Engineer: The starting design is a 91-residue minibinder against an HTH hxlR-type domain-containing protein from Bacillota.

Target: MNEQTGGDENGKENAGASICEVLQILGAKWALLVLEGLLKGPQRFNQLQRNLAIVKTQSLTDTLRHLEKNGLVHREVFVTVPVTVEYSLTDKGKEFQIALMEMEKWVQKWGNPPAAESAI

Binder: SFIGTLLSFFFALRRAMRRLVKASDETKEEAKEELERVAEAARETRDKHREEVERQKENPEEAKAEGGGALNEAELAFADFLLRLLDIQLN

Folding the sequences together gives this model.
């Protein structure tokens, strides 16, 4: 069972490091909204900004950089006139979104929604 | 449950933000008000739950004596994780 290599720092990515990585990814306030905004496919910065108008320009820039650093977002440069830059979800980013959607479903079934949300 | 409540507020904030993003000009102010209400409730809940987590960490024997409401080590760690997620969303 050598494939369950215990202890090596690169091979133990799926235990405690995985929880820390989730917190790292969610460490940007707007990470979830940006990830959701990219579900439709690749988008240029201004398209994403229009769809996420509540996110200030610098915050969107910082969030995209953060998500790219963590491997959830891919930035592609196309040699067009003018140059086109597109942001898209990686396979890791798509799978992270699926996990979040399943967690949200679980909470809706078993959680205690806040009274403020259902104040109507 | 203790953990369920923290998680419920995290996703309630997400839903309120999503609703604000999708709001029309006609519903935008209502969505902002909802987000503010959810955020204030989330801050209150976060503060109370953080205080309780710290109390249980400092006085584990007292927490056990209070009955089955005590959180085990894994639950305390997960609660700390969720409290930090709420901090990020509310900051």
């Amino acid at each position: 069972m050598n494939e369950q290599t215990g202890g090596d720092e690169n091979g133990k990515e799926n235990a405690g490091a995985s929880i820390c990585e989730v917190l790292q990814i969610l460490g940007a306030k707007w990470a979830l909204l940006v990830l959701e905004g990219l579900l439709k496919g690749p988008q240029r910065f201004n398209q994403l900004q229009r769809n996420l108008a509540i996110v200030k320009t610098q915050s969107l820039t910082d969030t995209l950089r953060h998500l790219e650093k963590n491997g959830l977002v891919h930035r592609e440069v196309f040699v067009t006139v003018p140059v086109t830059v597109e942001y898209s979800l990686t396979d890791k980013g798509k799978e992270f979104q699926i996990a979040l959607m399943e967690m949200e479903k679980w909470v809706q079934k078993w959680g205690n929604p806040p009274a403020a949300e259902s104040a109507i | 449950s203790f953990i369920g409540t923290l998680l419920s507020f995290f996703f309630a904030l997400r839903r309120a933000m999503r609703r604000l993003v999708k709001a029309s000009d006609e519903t935008k102010e209502e969505a902002k008000e909802e987000l503010e209400r959810v955020a204030e409730a989330a801050r209150e809940t976060r503060d109370k739950h953080r205080e309780e987590v710290e109390r249980q960490k400092e006085n584990p024997e007292e927490a056990k004596a209070e009955g089955g409401g005590a959180l085990n080590e894994a639950e305390l760690a997960f609660a700390d994780f969720l409290l930090r997620l709420l901090d990020i969303q509310l900051n």

How does it sit?

Analyst: All structures and outcomes here are computed, not measured. Binder helix 1 lies across target Leu32, Leu33, Met103 and Val107, with arginines pairing with target glutamates. Helix 2 meets target Glu117, and helix 4 covers the patch around target Leu23 and Leu26. Each round mutates the reference, the best design so far, and its mutations carry forward only if it becomes the new reference.

Engineer: Is predicted binding stronger or weaker with binder mutations p.Arg18Asn + p.Arg37Ile + p.Arg84Lys + p.Leu85Ile?

Analyst: Weaker. In helix 1, Arg18 forms salt bridges with target Glu36 and Glu104, while neutral Asn only hydrogen-bonds to Glu36. In helix 4, Ile85 loses target Leu23. Either loss could matter.

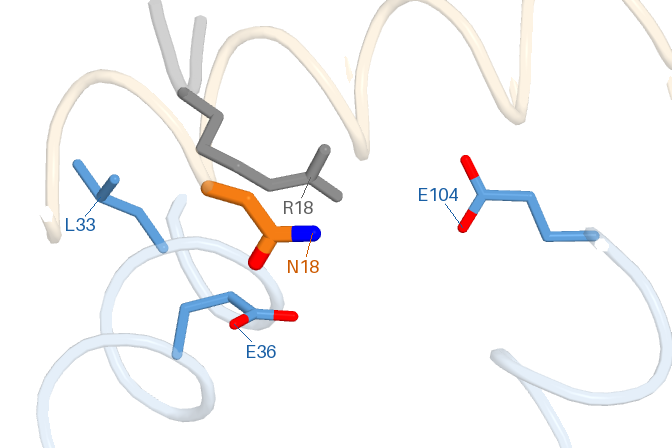
Binder p.Arg18Asn near target Leu33, Glu36 and Glu104, with the old side chain gray, the new one orange and target residues blue. Dashes in these pictures mark polar contacts in a single prediction; the text goes by what most predictions agree on, which may be fewer bonds.

Engineer: What happens to binding with p.Ser1His + p.Ser8Lys + p.Asn91Asp?

Analyst: It is predicted to go down. Ser8 hydrogen-bonds to the backbone of target Asn112, and long Lys may not fit there, but the variant's placement is too uncertain to tell.

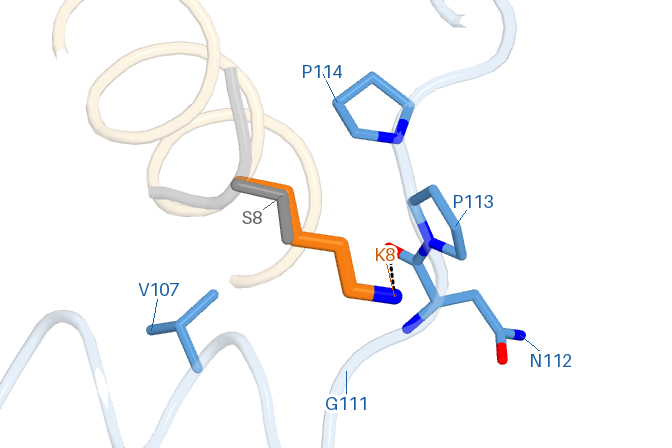
Binder p.Ser8Lys near target Gly111, Asn112 and Pro114.

Engineer: How does p.Gly4Leu + p.Arg84Glu compare with the reference?

Analyst: It is predicted to bind more tightly and becomes the reference. Gly4 makes no lasting contact, whereas Leu rests against target Trp106, Val107 and Gly111. Burying that nonpolar surface plausibly outweighs position 84 letting go of target Leu23.

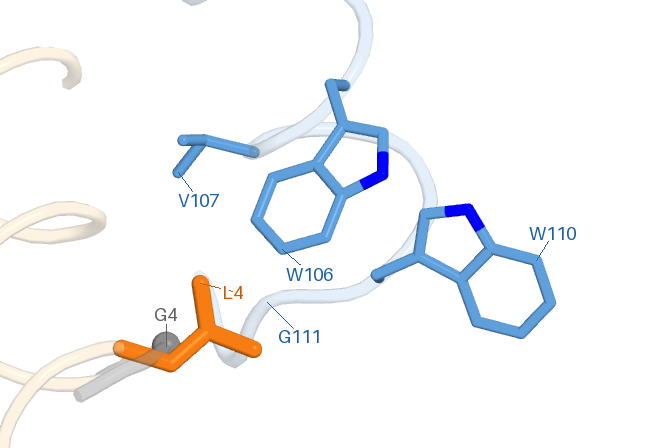
Binder p.Gly4Leu near target Trp106, Val107 and Gly111.

Engineer: Stronger or weaker for p.Phe9Asn + p.Arg14Ala + p.Leu83Val?

Analyst: Stronger in the prediction, so all three are kept. Asn9 retains contact with target Pro114, and position 83 stays off the interface. Ala14 gives up Arg's hydrogen bond to the target Lys29 backbone and only grazes target Leu32. The contacts don't explain the gain.

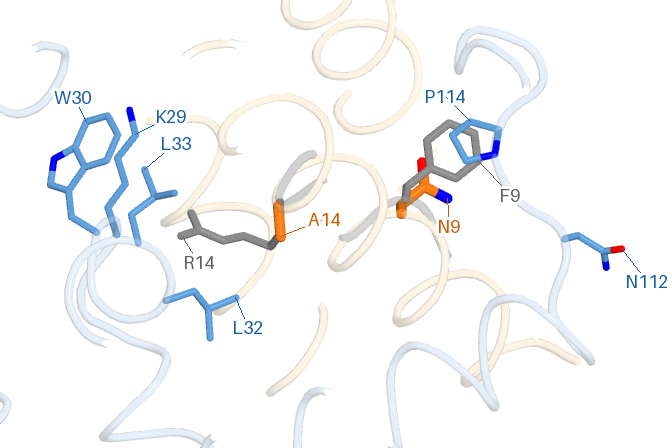
Binder p.Arg14Ala + p.Phe9Asn near target Lys29, Leu32 and Pro114.

Engineer: What does p.Phe11Ile + p.Arg18Lys + p.Lys22Glu + p.Glu73Arg do to binding?

Analyst: Predicted binding drops sharply. Ile11 keeps Phe's partners, target Met103, Glu104 and Val107, with less bulk. Lys18 loses Arg's salt bridges, and position 22 goes from pairing with target Glu36 to placing a like charge beside it. This acidic patch probably prefers positive partners.

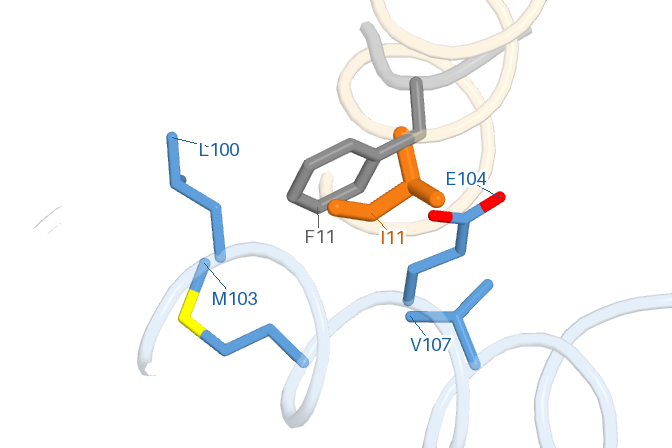
Binder p.Phe11Ile near target Met103, Glu104 and Val107.

Engineer: Describe p.Phe11Met + p.Asn91Asp against the reference.

Analyst: It is expected to bind far more weakly. Met11 loses target Glu104, while terminal Asp91 gains a backbone hydrogen bond to target Lys29. A flat ring may fill site 11 better than Met or Ile, though neither is tested alone.

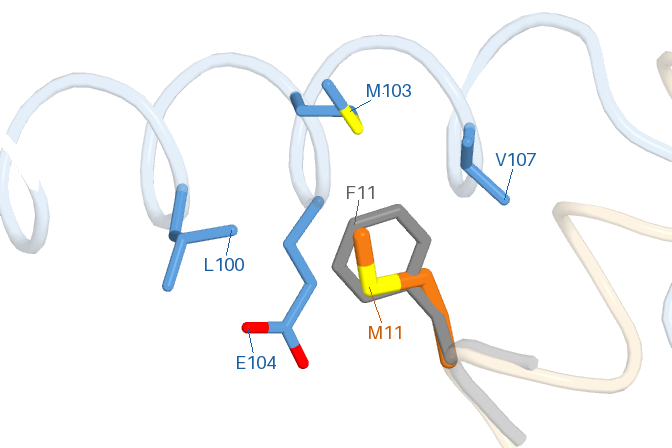
Binder p.Phe11Met near target Leu100, Met103, Glu104 and Val107.

Engineer: Pick a word for p.Phe10Ile + p.Leu20Ile + p.Leu85Gln: stronger or weaker?

Analyst: Weaker, by a wide predicted margin. Ile10 loses Phe's hold on target Leu26 and Leu32. Polar Gln85 trades packing against target Leu23 and Leu26 for a hydrogen bond to the target Gly27 backbone, probably a poor exchange on a nonpolar surface. Ile20 still meets target Ile54.

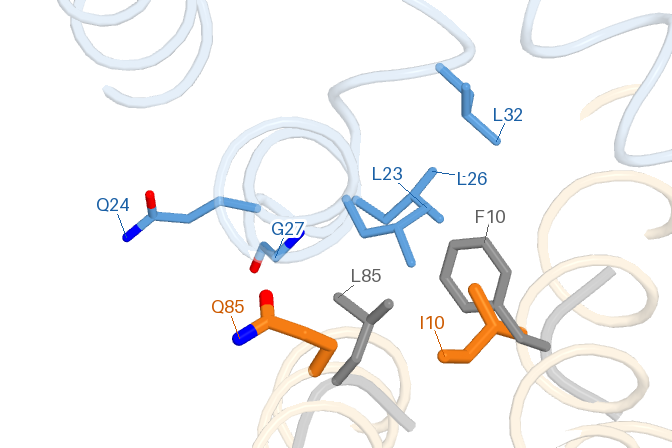
Binder p.Leu85Gln + p.Phe10Ile near target Leu23, Leu26, Gly27 and Leu32.

Engineer: Where does binding go with p.Ala14Trp + p.Leu20Ile + p.Glu34Asn + p.Ile88Glu?

Analyst: Far down, the prediction says. Trp14 reaches target Leu32, Gln97 and Leu100. However, shorter Asn34 in helix 2 loses target Glu117 and Ser118, and charged Glu88 loosens Ile's packing against target Gly27 and Lys29. Those losses may outweigh the added surface.

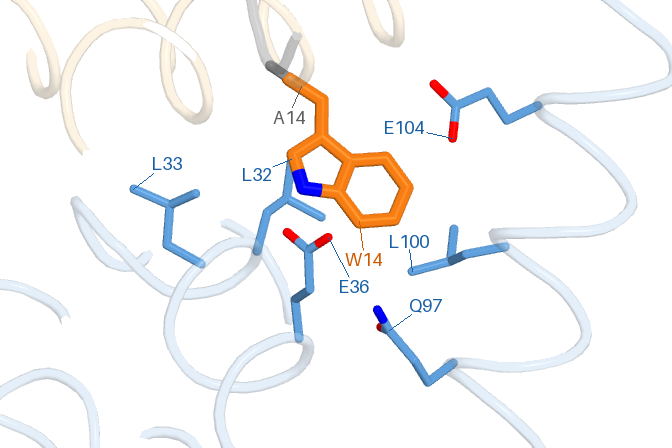
Binder p.Ala14Trp near target Leu32, Gln97 and Leu100.

Engineer: How does p.Asn9Glu + p.Ala12Arg + p.Arg37Lys + p.Leu85Phe compare?

Analyst: Its modelled binding is weaker than the reference's. Positions 9 and 12, now charged, both leave target Pro114, whose ring offers no charge to pair with. Phe85 keeps target Leu26 but loses Leu23, as Ile did, suggesting that Leu's shape matters.

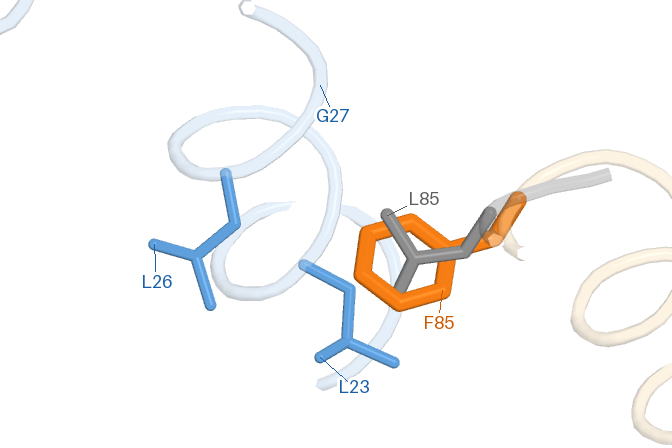
Binder p.Leu85Phe near target Leu23, Leu26 and Gly27.

Engineer: Stronger or weaker with p.Ala12Met + p.Phe78Tyr + p.Phe81Met + p.Asn91Ala?

Analyst: Weaker, as predicted. Met12 shifts from target Pro114 to Glu117, and binder Arg15 and Arg19 lose their salt bridges to that glutamate, perhaps through crowding. In helix 4, Tyr78 keeps target Ile19, but Met81 loses target Cys20.

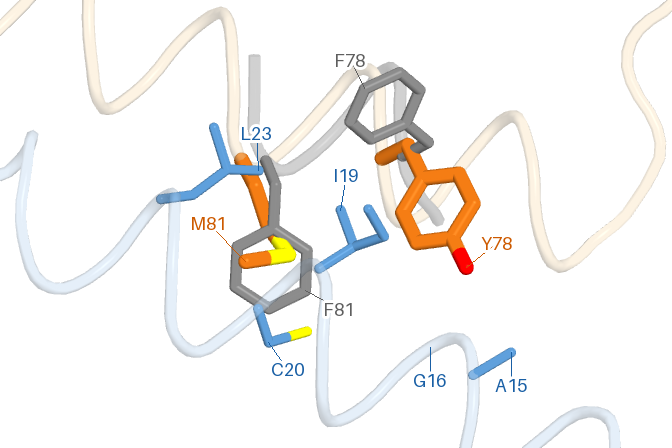
Binder p.Phe81Met + p.Phe78Tyr near target Ile19, Cys20 and Leu23.

Engineer: What happens with p.Ala12Met + p.Val38Ala + p.Gln89Met?

Analyst: Binding likely falls steeply in the model. Met12 touches both target Pro114 and Glu117, but smaller Ala38 no longer reaches Glu117. Met89 lacks Gln's amide and loses the hydrogen bond to the target Lys29 backbone. Either loss may contribute.

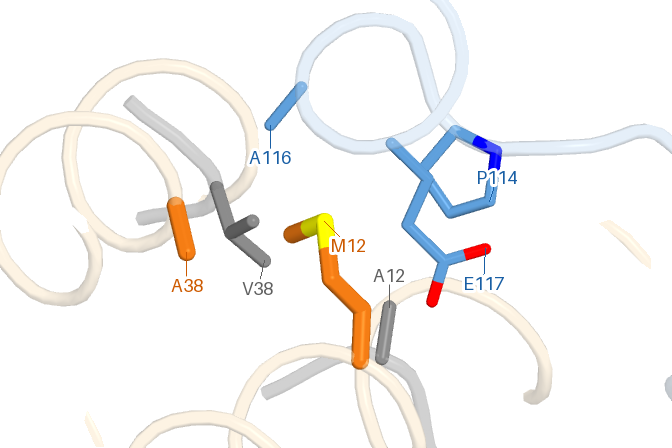
Binder p.Ala12Met + p.Val38Ala near target Pro114, Ala116 and Glu117.

Engineer: Describe p.Phe10Leu + p.Glu34Tyr relative to the reference.

Analyst: It is predicted to bind much more weakly. Leu10 only brushes target Leu26 and Leu32, so like Ile it seems to lack Phe's reach. Tyr34 hydrogen-bonds to target Glu117 but gives up Glu's bonds to target Ser118.

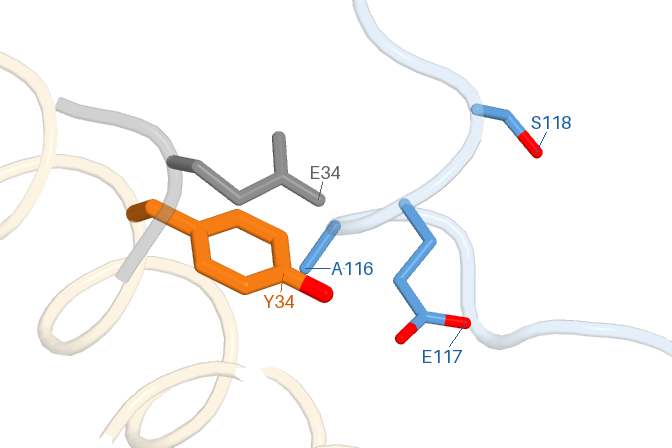
Binder p.Glu34Tyr near target Glu117 and Ser118.

Engineer: Is p.Glu34Gln + p.Phe81Leu + p.Leu86Ile + p.Gln89Asn stronger or weaker?

Analyst: Stronger by prediction, and it becomes the reference. Leu81 keeps target Cys20 and Leu23 and adds Gln24. Asn89 moves its hydrogen bond from the backbone of target Lys29 to that of Trp30. Gln34 leaves target Ser118 and bonds to the Glu117 backbone, perhaps helped by keeping Glu's length without its charge. Ile86 stays off the interface, and no single mutation can be credited.

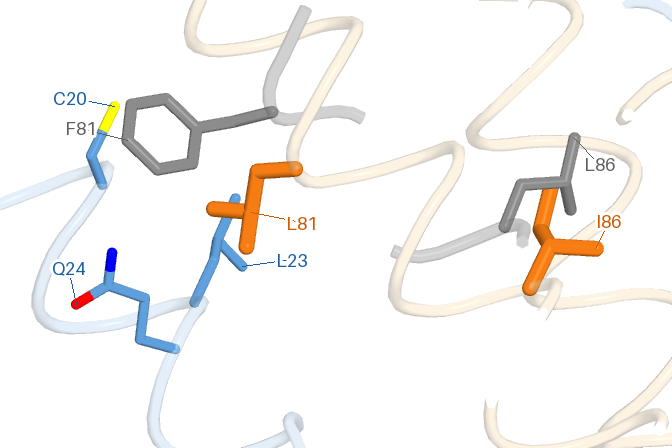
Binder p.Phe81Leu + p.Leu86Ile near target Cys20, Leu23 and Gln24.

Engineer: What does p.Val38Phe + p.Ala41Val do to binding?

Analyst: It is expected to go down. Phe38 extends beyond target Glu117 to Pro114, Ala116 and Ile120, while Val41 just skims target Ala116. But binder Gln34 loses its hydrogen bond, and binder Leu4 and Phe11 lose some packing. The extra bulk may shift the fit.

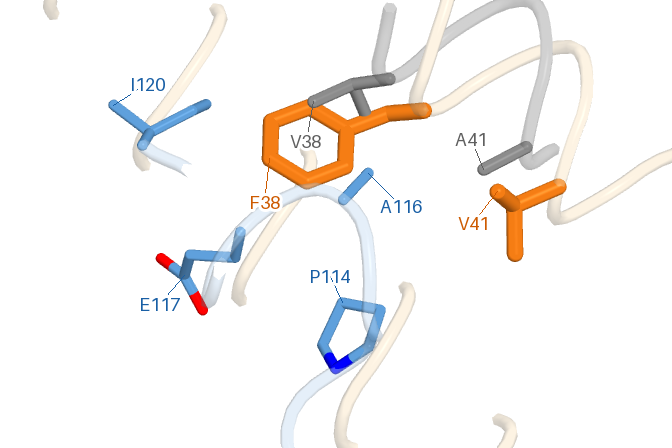
Binder p.Val38Phe + p.Ala41Val near target Pro114, Ala116, Glu117 and Ile120, with the old binder laid onto the new pose.

Engineer: How does p.Leu4Gly + p.Glu66Ala + p.Phe78Met + p.Asn89Gln compare?

Analyst: It binds more weakly than the reference in the prediction. Gly4 has no side chain to cover target Val107 and Gly111, Met78 loses target Leu23, and Gln89 returns from target Trp30 to Lys29. This fits the earlier gains with Leu4 and Asn89 without isolating either.

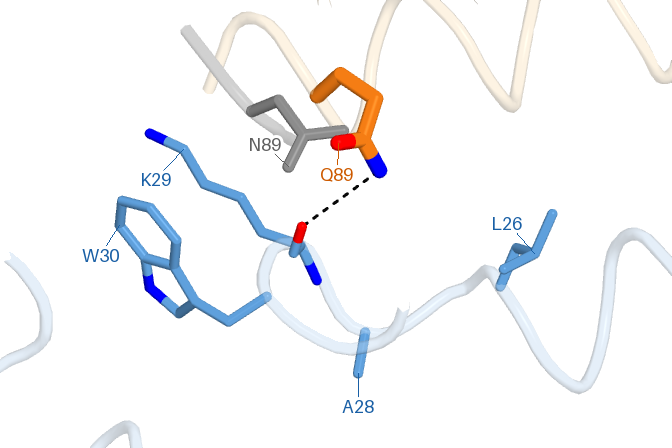
Binder p.Asn89Gln near target Lys29 and Trp30.

Engineer: Stronger or weaker for p.Leu13Met + p.Val21Ala + p.Asn72Ser + p.Leu81Lys?

Analyst: Much weaker, as computed. Met13 loses target Trp30, Ala21 loosens its contact with target Leu52, and Lys81 keeps target Leu23 but not Cys20 or Gln24. Thinner packing and a charge on a largely nonpolar patch are plausible causes.

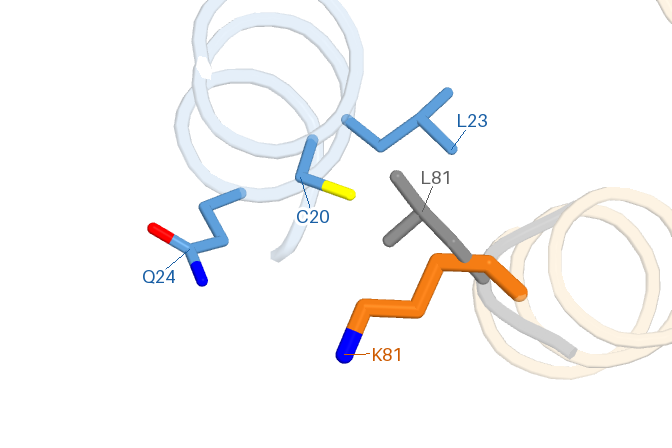
Binder p.Leu81Lys near target Cys20, Leu23 and Gln24.

Engineer: Which design is best overall?

Analyst: The round 13 design, which also carries the mutations of rounds 3 and 4. It is predicted to bind far better than the start, with a confidently modelled interface.

Its sequence: SFILTLLSNFFALARAMRRLVKASDETKEEAKEQLERVAEAARETRDKHREEVERQKENPEEAKAEGGGALNEAELAFADLLVELIDINLN

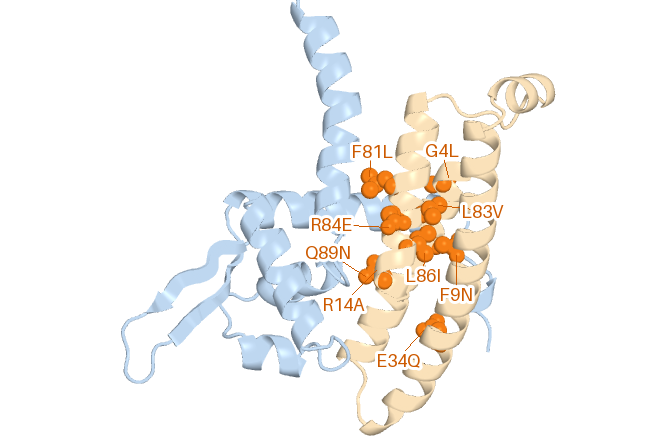
The final complex, with the target pale blue, the binder pale orange and side chains that differ from the start as orange spheres.

Engineer: What does this target want from a binder?

Analyst: Mutations come in groups, so each preference is an inference. On binder helix 1, the predictions favor Leu4 against target Val107, aromatic Phe10 and Phe11 against target Leu26 and Met103, and nonpolar Leu13 and Val21 against target Trp30 and Leu52. They favor small Ser8 and Ala12 by the target's Asn112 and Pro114, and Arg15 and Arg18 opposite target Glu36, Glu104 and Glu117.

On helix 2, they favor Gln34 and mid-sized Val38 beside target Glu117. On helix 4, they favor nonpolar Phe78, Leu81, Leu85 and Ile88 along the target stretch from Ile19 to Lys29, with Asn89 bonding to the target Trp30 backbone.

They disfavor shrinking Phe10 or Phe11, enlarging positions 12 or 38, placing acid beside target Glu36, and putting polar or charged side chains at binder positions 81, 85 or 88.